A leucine near the end of a helix sits in the middle of this binding site on the Immunity MXAN-0049 protein domain-containing protein from Leptospira. The starting nanobody surrounds it with nonpolar side chains from CDR1 and CDR3, while a framework histidine hydrogen-bonds to its backbone.

Target sequence: MVDHHSLPQPVVSKRIKDLVESLLPNKIHWVPAEIDTDKEVYHYFIMIPPEINCLDYEKSKLHLQADGQIFEVQEMVLDPEKLKTYSYGDRGIFRFTAGITYYLIEEQIASAIQLLNPLGVRFIPLADWNFKTAFH

Starting nanobody: QLQLVESGGGLVQAGGSMRLSCAASGSIINSLMGWHRQAPGKQRELVAAIQTTLTVRDDSVKGRFTISRDNTKNTVYLQMNSLKVEDTAVYYCARADIDGDGEVYWGQGTQVTVSS

Folding the sequences together gives this model.
């Protein structure tokens, strides 16, 4: 049974990038980036995790456009049978697109990030996406 | 259950050294272990963390503090050198298990007081 959280943003500090790479070696593509402010230049990394679509289209609540295409996922349910086809390393952090792009992270990896930055990053449990019915 | 017990805190003069220990109630080989500190009126902040060979240290303590671990004793250490008054804080041990329940576990903390 796998518990995932929705990532608020795929943009992380070097400290977080190094932790994730140690936990998920060679699973994430990283793009270095800079934020230039009035006072200083900040360095960060854009996280590009593997694209894996494990959405349960029957159980999820979808907002459809007039032509039937998905505009967004309103309540997200992951398919455990699809998830089981991937190793822990491959599904530790992943993304998929259904209207917009969603980023998901395994809860043990999220807790490791929180240890490094307990007040800076808020993970959104998929329970806020009505995910509780999938596991637990 | 999972217990973390810090020890080694106390009073030390500025410029001095101190070593903190954190004994864990189980194997830490698959754990991210860390030290945080909280000074009065401030938010808790990361001091250092260690997982396997990865070591993270806050910029304010680089060159002065060293984190290490002994997996056979399930113990993590924080060696603090060249202590400053601003290092005065309660120091907390933290643990996150990669194969665990997705929670961060905290010790009760040990006081470090640096006098001028």
């Amino acid at each position: 049974m796998v518990d995932h959280h929705s990532l608020p943003q795929p943009v992380v500090s070097k400290r977080i990038k190094d932790l994730v790479e140690s936990l998920l070696p060679n699973k994430i593509h990283w793009v270095p980036a800079e934020i230039d402010t009035d006072k200083e230049v900040y360095h960060y990394f854009i996280m590009i995790p593997p694209e894996i679509n494990c959405l349960d289209y029957e159980k999820s609540k979808l907002h459809l456009q007039a032509d039937g295409q998905i505009f967004e996922v309103q309540e997200m349910v992951l398919d455990p049978e699809k998830l089981k086809t991937y190793s822990y390393g491959d599904r530790g952090i992943f993304r998929f697109t259904a209207g917009i792009t969603y980023y998901l992270i395994e809860e043990q990896i999220a807790s490791a990030i929180q240890l490094l930055n307990p007040l800076g990053v808020r993970f959104i449990p998929l329970a806020d996406w009505n995910f509780k019915t999938a596991f637990h | 259950q999972l217990q973390l017990v810090e020890s080694g805190g106390g009073l030390v003069q500025a410029g001095g050294s101190m070593r903190l220990s954190c004994a864990a109630s189980g194997s830490i080989i698959n754990s991210l272990m860390g030290w945080h500190r909280q000074a009065p009126g401030k938010q808790r902040e990361l001091v250092a963390a260690i997982q396997t060979t990865l070591t993270v240290r806050d910029d304010s303590v680089k060159g002065r503090f060293t984190i290490s671990r002994d997996n056979t004793k399930n113990t993590v250490y924080l060696q603090m050198n060249s202590l400053k008054v601003e290092d005065t804080a309660v120091y907390y041990c933290a643990r996150a298990d990669i194969d665990g329940d997705g929670e961060v576990y905290w010790g009760q903390g040990t006081q470090v007081t640096v006098s001028s």

That leucine is the target's Leu115; numbering runs sequentially along each chain, without an antibody scheme. All structures and outcomes here are computed, and none has been measured. Each variant is built on and compared with the reference, the best design so far.

## Position 94

A94Y is predicted to diminish binding, so the starting design stays the reference. Ala94 in CDR3 rests against the target's Leu115, and with tyrosine there the nanobody cannot be placed reliably. The ring probably lacks room.

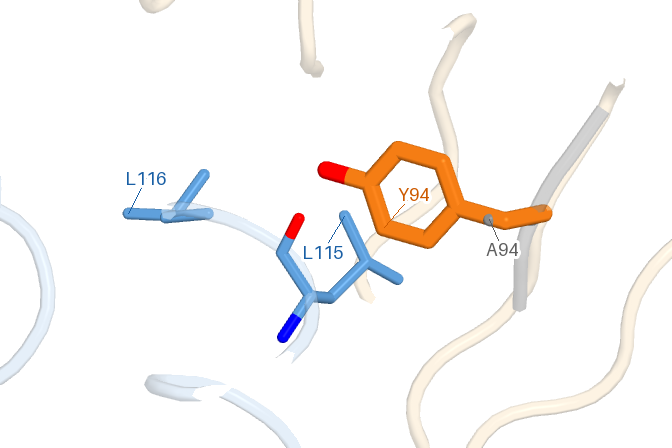
A94Y overlaid on the earlier pose, with the old side chain gray, the new one orange, and target Leu115 and Leu116 blue. Here and below, any dashes link polar atoms that lie close in one sampled model; the description keeps to bonds found in a majority of the models.

## Positions 98 and 102

With I98L/G102A, computed binding goes up sharply, making this the reference. In CDR3, Leu98 keeps isoleucine's contact with target Leu23. Where glycine only brushed the helix, Ala102 packs against target Glu107 and Gln108, and its backbone hydrogen-bonds to Ser111.

The binder's Glu103 also gains a backbone hydrogen bond to Ser111, and its Leu54 reaches target Ser22. The loop seems better seated, though neither substitution can take sole credit.

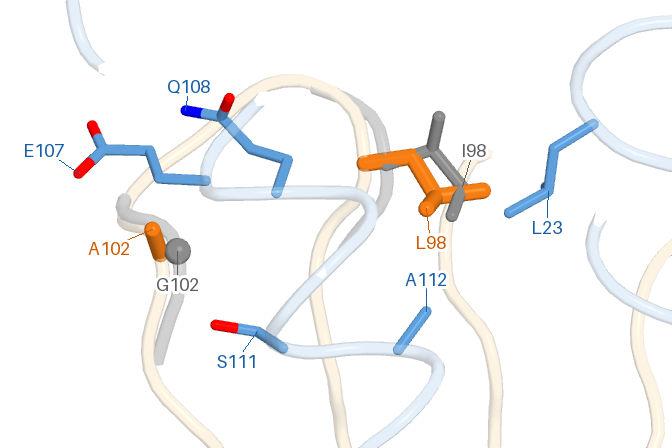
I98L/G102A with target Leu23, Glu107, Gln108 and Ser111.

## Position 57

R57Y is predicted to boost binding and is carried forward. In CDR2, Arg57 has no lasting target contact, whereas Tyr57 grazes target Arg15. Removing a positive charge near that arginine may help, even though binder Leu54 loses target Ser22.

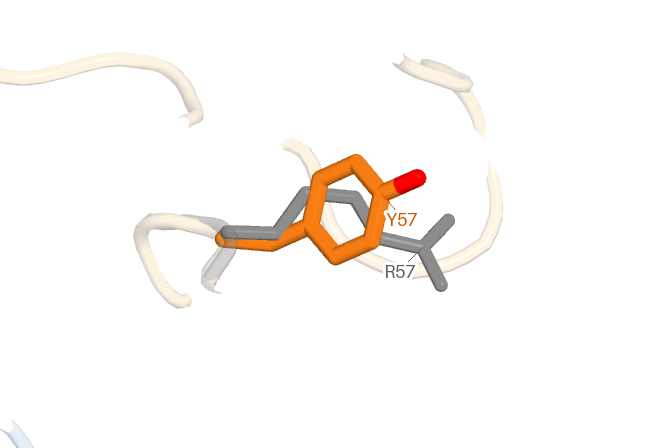
R57Y, with no target residue near enough to draw.

## Positions 52, 99 and 102

T52K/D99G/A102G underperforms badly in silico. Binder position 52 stays off the target, and Gly99 only skims target Gln108. Gly102 keeps the backbone bond to target Ser111 but gives up alanine's packing. Elsewhere, binder Gln51 gains a hydrogen bond to target Ser22, while binder Asp58 loses its salt bridge to target Arg15. Either loss could contribute.

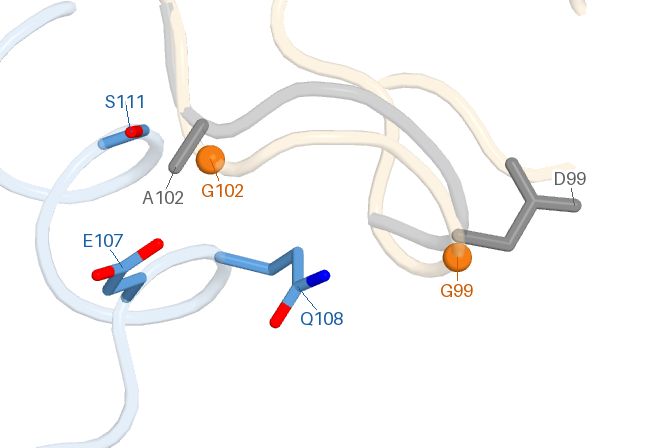
D99G/A102G with target Glu107, Gln108 and Ser111.

## Tyrosine at 97

D97Y leaves computed binding about level, and the reference stands. Aspartate and tyrosine alike make only glancing contact with target Gln108, suggesting that this CDR3 side chain is peripheral.

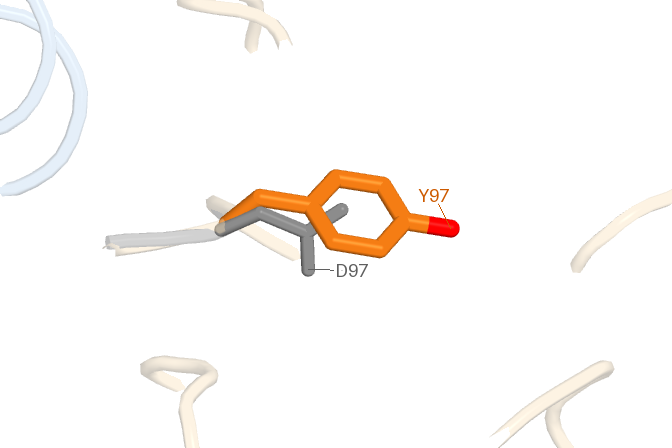
D97Y, with no target residue within drawing range.

## Positions 58, 96 and 103

D58K/A96R/E103Y is predicted to bind far more weakly, with no dependable pose. In the reference, Asp58 pairs with target Arg15, Ala96 touches target Leu115, and Glu103's backbone bonds to target Ser111. Lysine may repel Arg15, and arginine may crowd Leu115, but the effects cannot be separated.

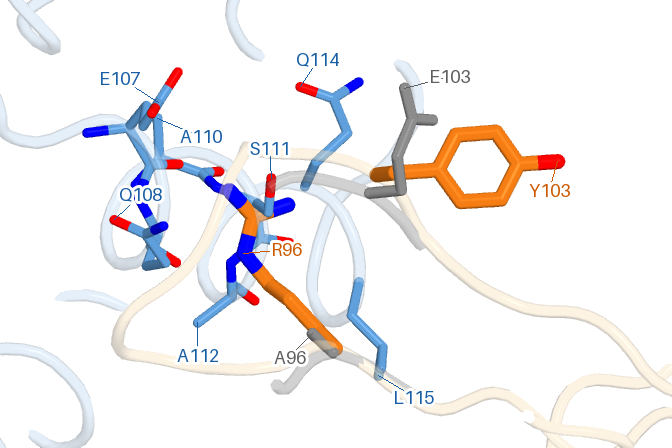
A96R/E103Y superimposed on the earlier pose, near target Ser111, Gln114 and Leu115.

## Positions 98 and 100

Computed binding goes down steeply with L98S/G100N, and the binding geometry becomes uncertain. Serine likely cannot replace Leu98's hydrophobic contact with target Leu23. Asparagine may also disturb the loop shape that lets Gly100's backbone bond to target Gln108.

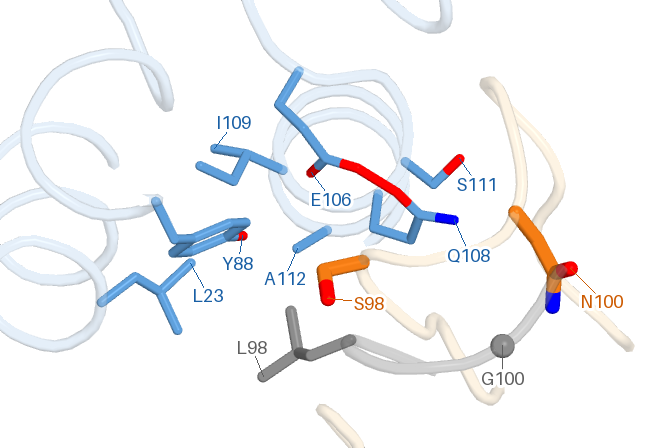
L98S/G100N laid onto the earlier pose, with target Leu23, Gln108 and Ile109.

## Serine at 97

D97S makes little difference in silico and is not kept. Serine brushes target Gln108 much as aspartate does. Framework contacts with target Pro118 and Leu119 disappear, as does binder Glu103's bond to target Ser111, at no evident cost.

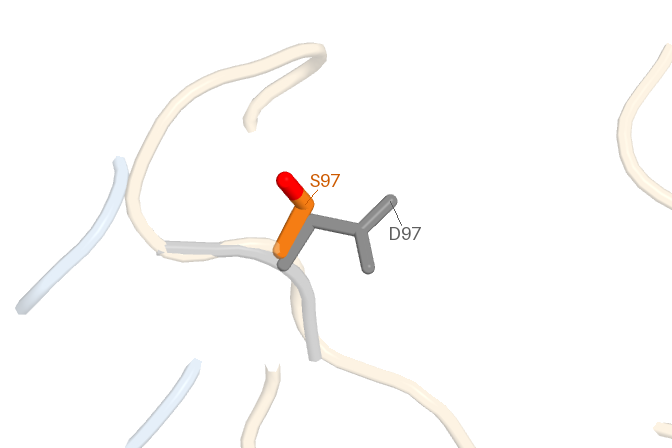
D97S, with no target residue close enough to show.

## Positions 56, 97 and 98

V56S/D97Q/L98H is predicted to diminish binding greatly and yields no trustworthy pose. Val56 had packed against target Arg15, and Leu98 against target Leu23. Making those contacts more polar is a likelier cause than changing position 97, which has tolerated other residues.

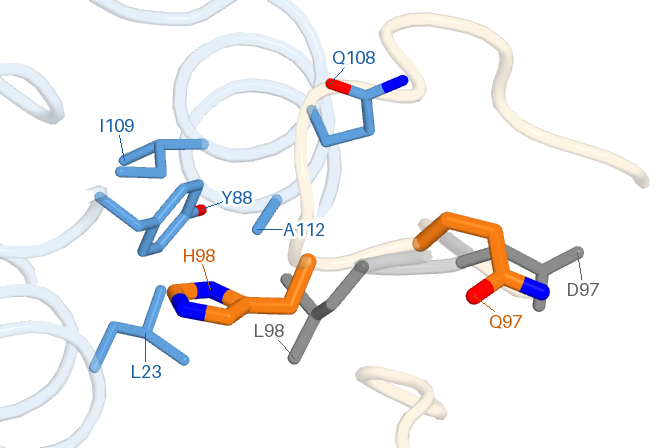
D97Q/L98H overlaid on the earlier pose, beside target Leu23, Gln108 and Ala112.

## Positions 32 and 54

L32Q/L54V underperforms by a wide margin in silico, with no clear placement. CDR1's Leu32 had nestled among target Leu19, Ala112, Leu115 and Leu116, a greasy setting that probably suits glutamine poorly. The shorter Val54 may also fall short of target Asp18 and Leu19, which leucine reached.

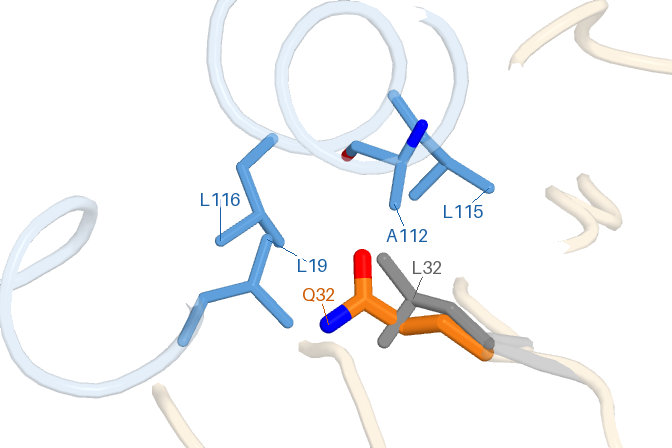
L32Q on the earlier pose, among target Leu19, Ala112, Leu115 and Leu116.

## Positions 58 and 102

D58Q/A102L is predicted to bind much more weakly, and no reliable pose emerges. Glutamine lacks the charge for Asp58's salt bridge to target Arg15, while leucine may be too large for alanine's place against target Glu107 and Gln108.

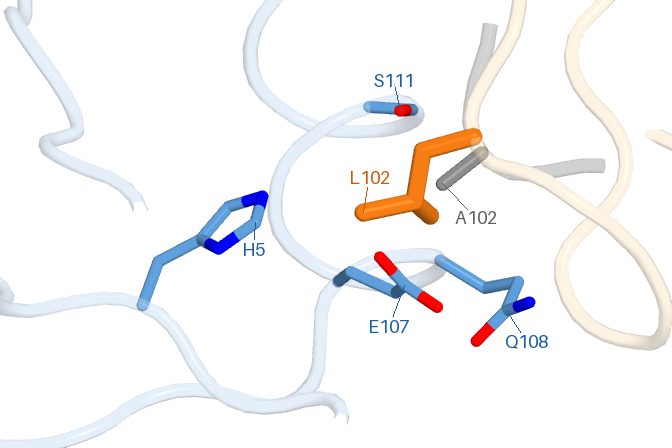
A102L superimposed on the earlier pose, with target Glu107, Gln108 and Ser111.

## Histidine at 102

A102H alone sends computed binding far down and leaves the pose unresolved. Ala102 lies against target Glu107 and Gln108, close enough for its backbone to bond to Ser111. A ring probably cannot fit at that distance.

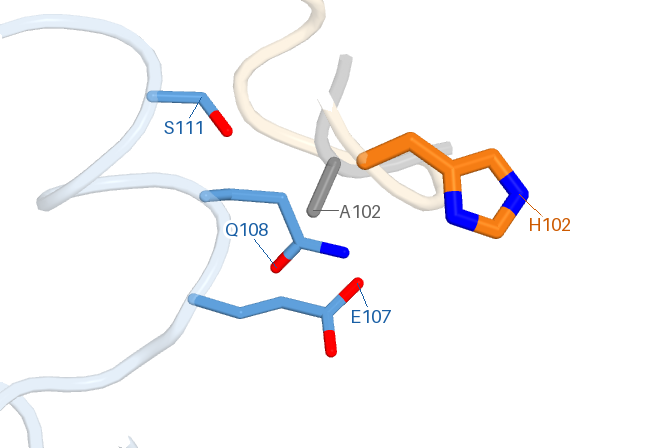
A102H beside target Glu107, Gln108 and Ser111.

## Positions 56, 101 and 102

V56R/D101R/A102Q underperforms heavily in silico, without a convincing pose. Arg56 puts a positive charge where valine touched target Arg15, and Gln102 adds bulk in alanine's close fit against the helix. Both are plausible causes; Asp101 had only grazed target Gln108.

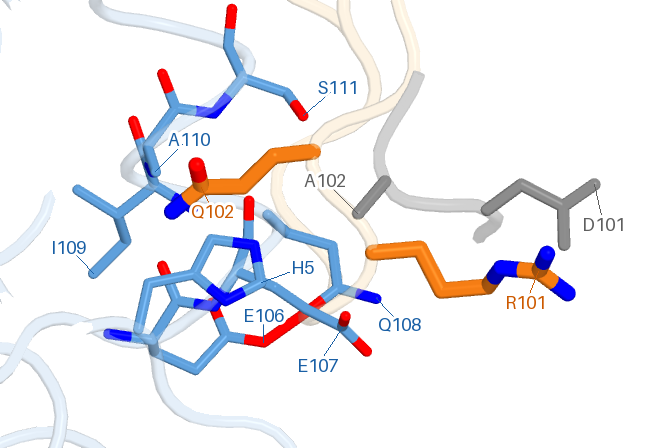
D101R/A102Q laid onto the earlier pose, near target Glu107, Gln108 and Ser111.

## Phenylalanine at 98

L98F is predicted to diminish binding sharply. The ring keeps leucine's contact with target Leu23 and adds Ala112, and binder Gln51 gains a hydrogen bond to target Ser22. However, binder Ala96 leaves target Leu115, and binder Glu103 loses its bond to target Ser111. The larger side chain may push the rest of CDR3 out of place.

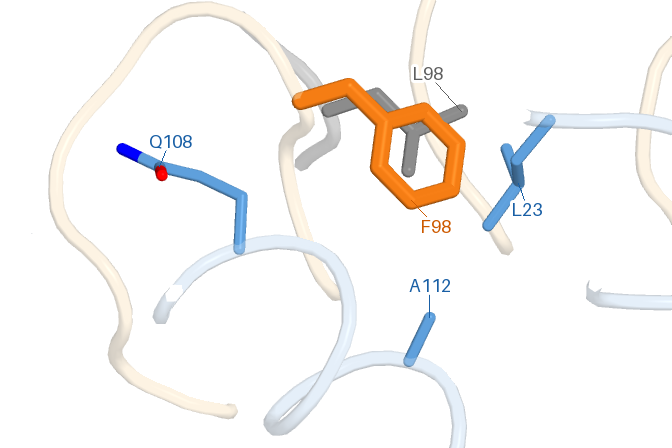
L98F with target Leu23, Gln108 and Ala112.

## Positions 51, 56 and 101

Q51Y/V56I/D101N outperforms the reference in silico and replaces it. Tyr51 packs against target Ser22 and Leu23, which glutamine only skimmed. Ile56 keeps valine's contact with target Arg15 and extends to Leu116, while Asn101 drops aspartate's faint contact with target Gln108.

Binder Ala96 and Leu98 pick up target Ala112 and Gln108, respectively, as framework contacts with target Pro118 and Leu119 fall away. Fuller CDR2 packing could explain the gain, but no substitution is tested alone.

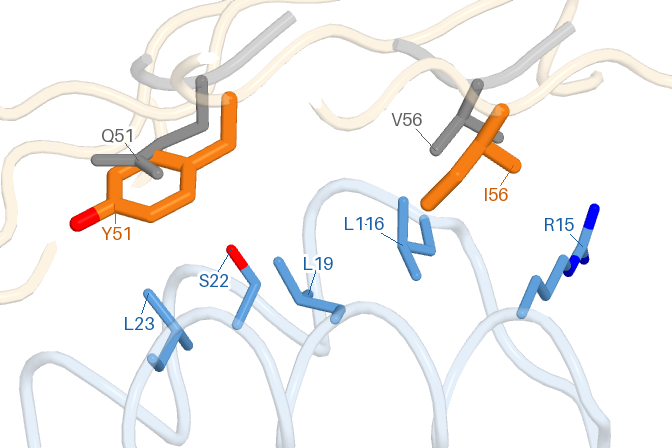
Q51Y/V56I with target Arg15, Ser22, Leu23 and Leu116.

## Positions 51, 102 and 104

With Y51F/A102I/V104K, computed binding goes down greatly and the nanobody adopts a different pose. Position 51 moves from target Ser22 and Leu23 to Leu115 and Leu116, and position 102 leaves target Glu107, Gln108 and Ser111 for Asp18. Val104 had packed against target Gln114 and Leu115; lysine instead bonds to the backbone of target Glu21 and Ser22. Added bulk and charge in CDR3 may rule out the earlier fit.

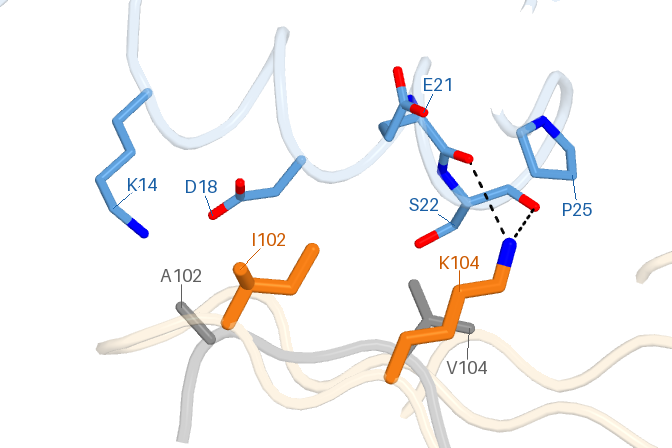
A102I/V104K with the old binder laid onto the new pose, near target Asp18, Glu21 and Ser22.

## What the target wants

The best design overall carries Q51Y/V56I/R57Y/I98L/D101N/G102A and is predicted to bind far more tightly than the start.

Final nanobody: QLQLVESGGGLVQAGGSMRLSCAASGSIINSLMGWHRQAPGKQRELVAAIYTTLTIYDDSVKGRFTISRDNTKNTVYLQMNSLKVEDTAVYYCARADLDGNAEVYWGQGTQVTVSS

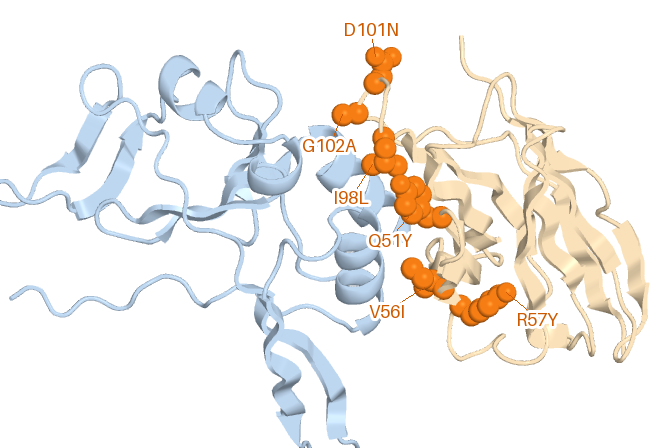
The final complex, with the target pale blue, the binder pale orange, and side chains that differ from the start as orange spheres.

The predictions favor nonpolar cover for the target's leucines. The binder's Leu32, Ala94, Ala96 and Val104 surround target Leu115, whose backbone bonds to binder His36. Binder Tyr51 and Leu98 cover target Leu23, binder Leu54 meets target Leu19, and binder Leu46 and Ile56 reach target Leu116.

Along target Glu107, Gln108 and Ser111, they favor a close-lying CDR3, with alanine at 102 and backbone hydrogen bonds from binder positions 100, 102 and 103. Near target Arg15, tyrosine is preferred to arginine at binder position 57, and keeping Asp58 looks prudent, although its salt bridge is not among the final contacts. Position 97 accepts tyrosine or serine.

The clearest things to avoid are rings at binder positions 94, 98 and 102. Combined substitutions also argue, less firmly, against polar replacements for the binder's interface leucines and against positive charge facing target Arg15.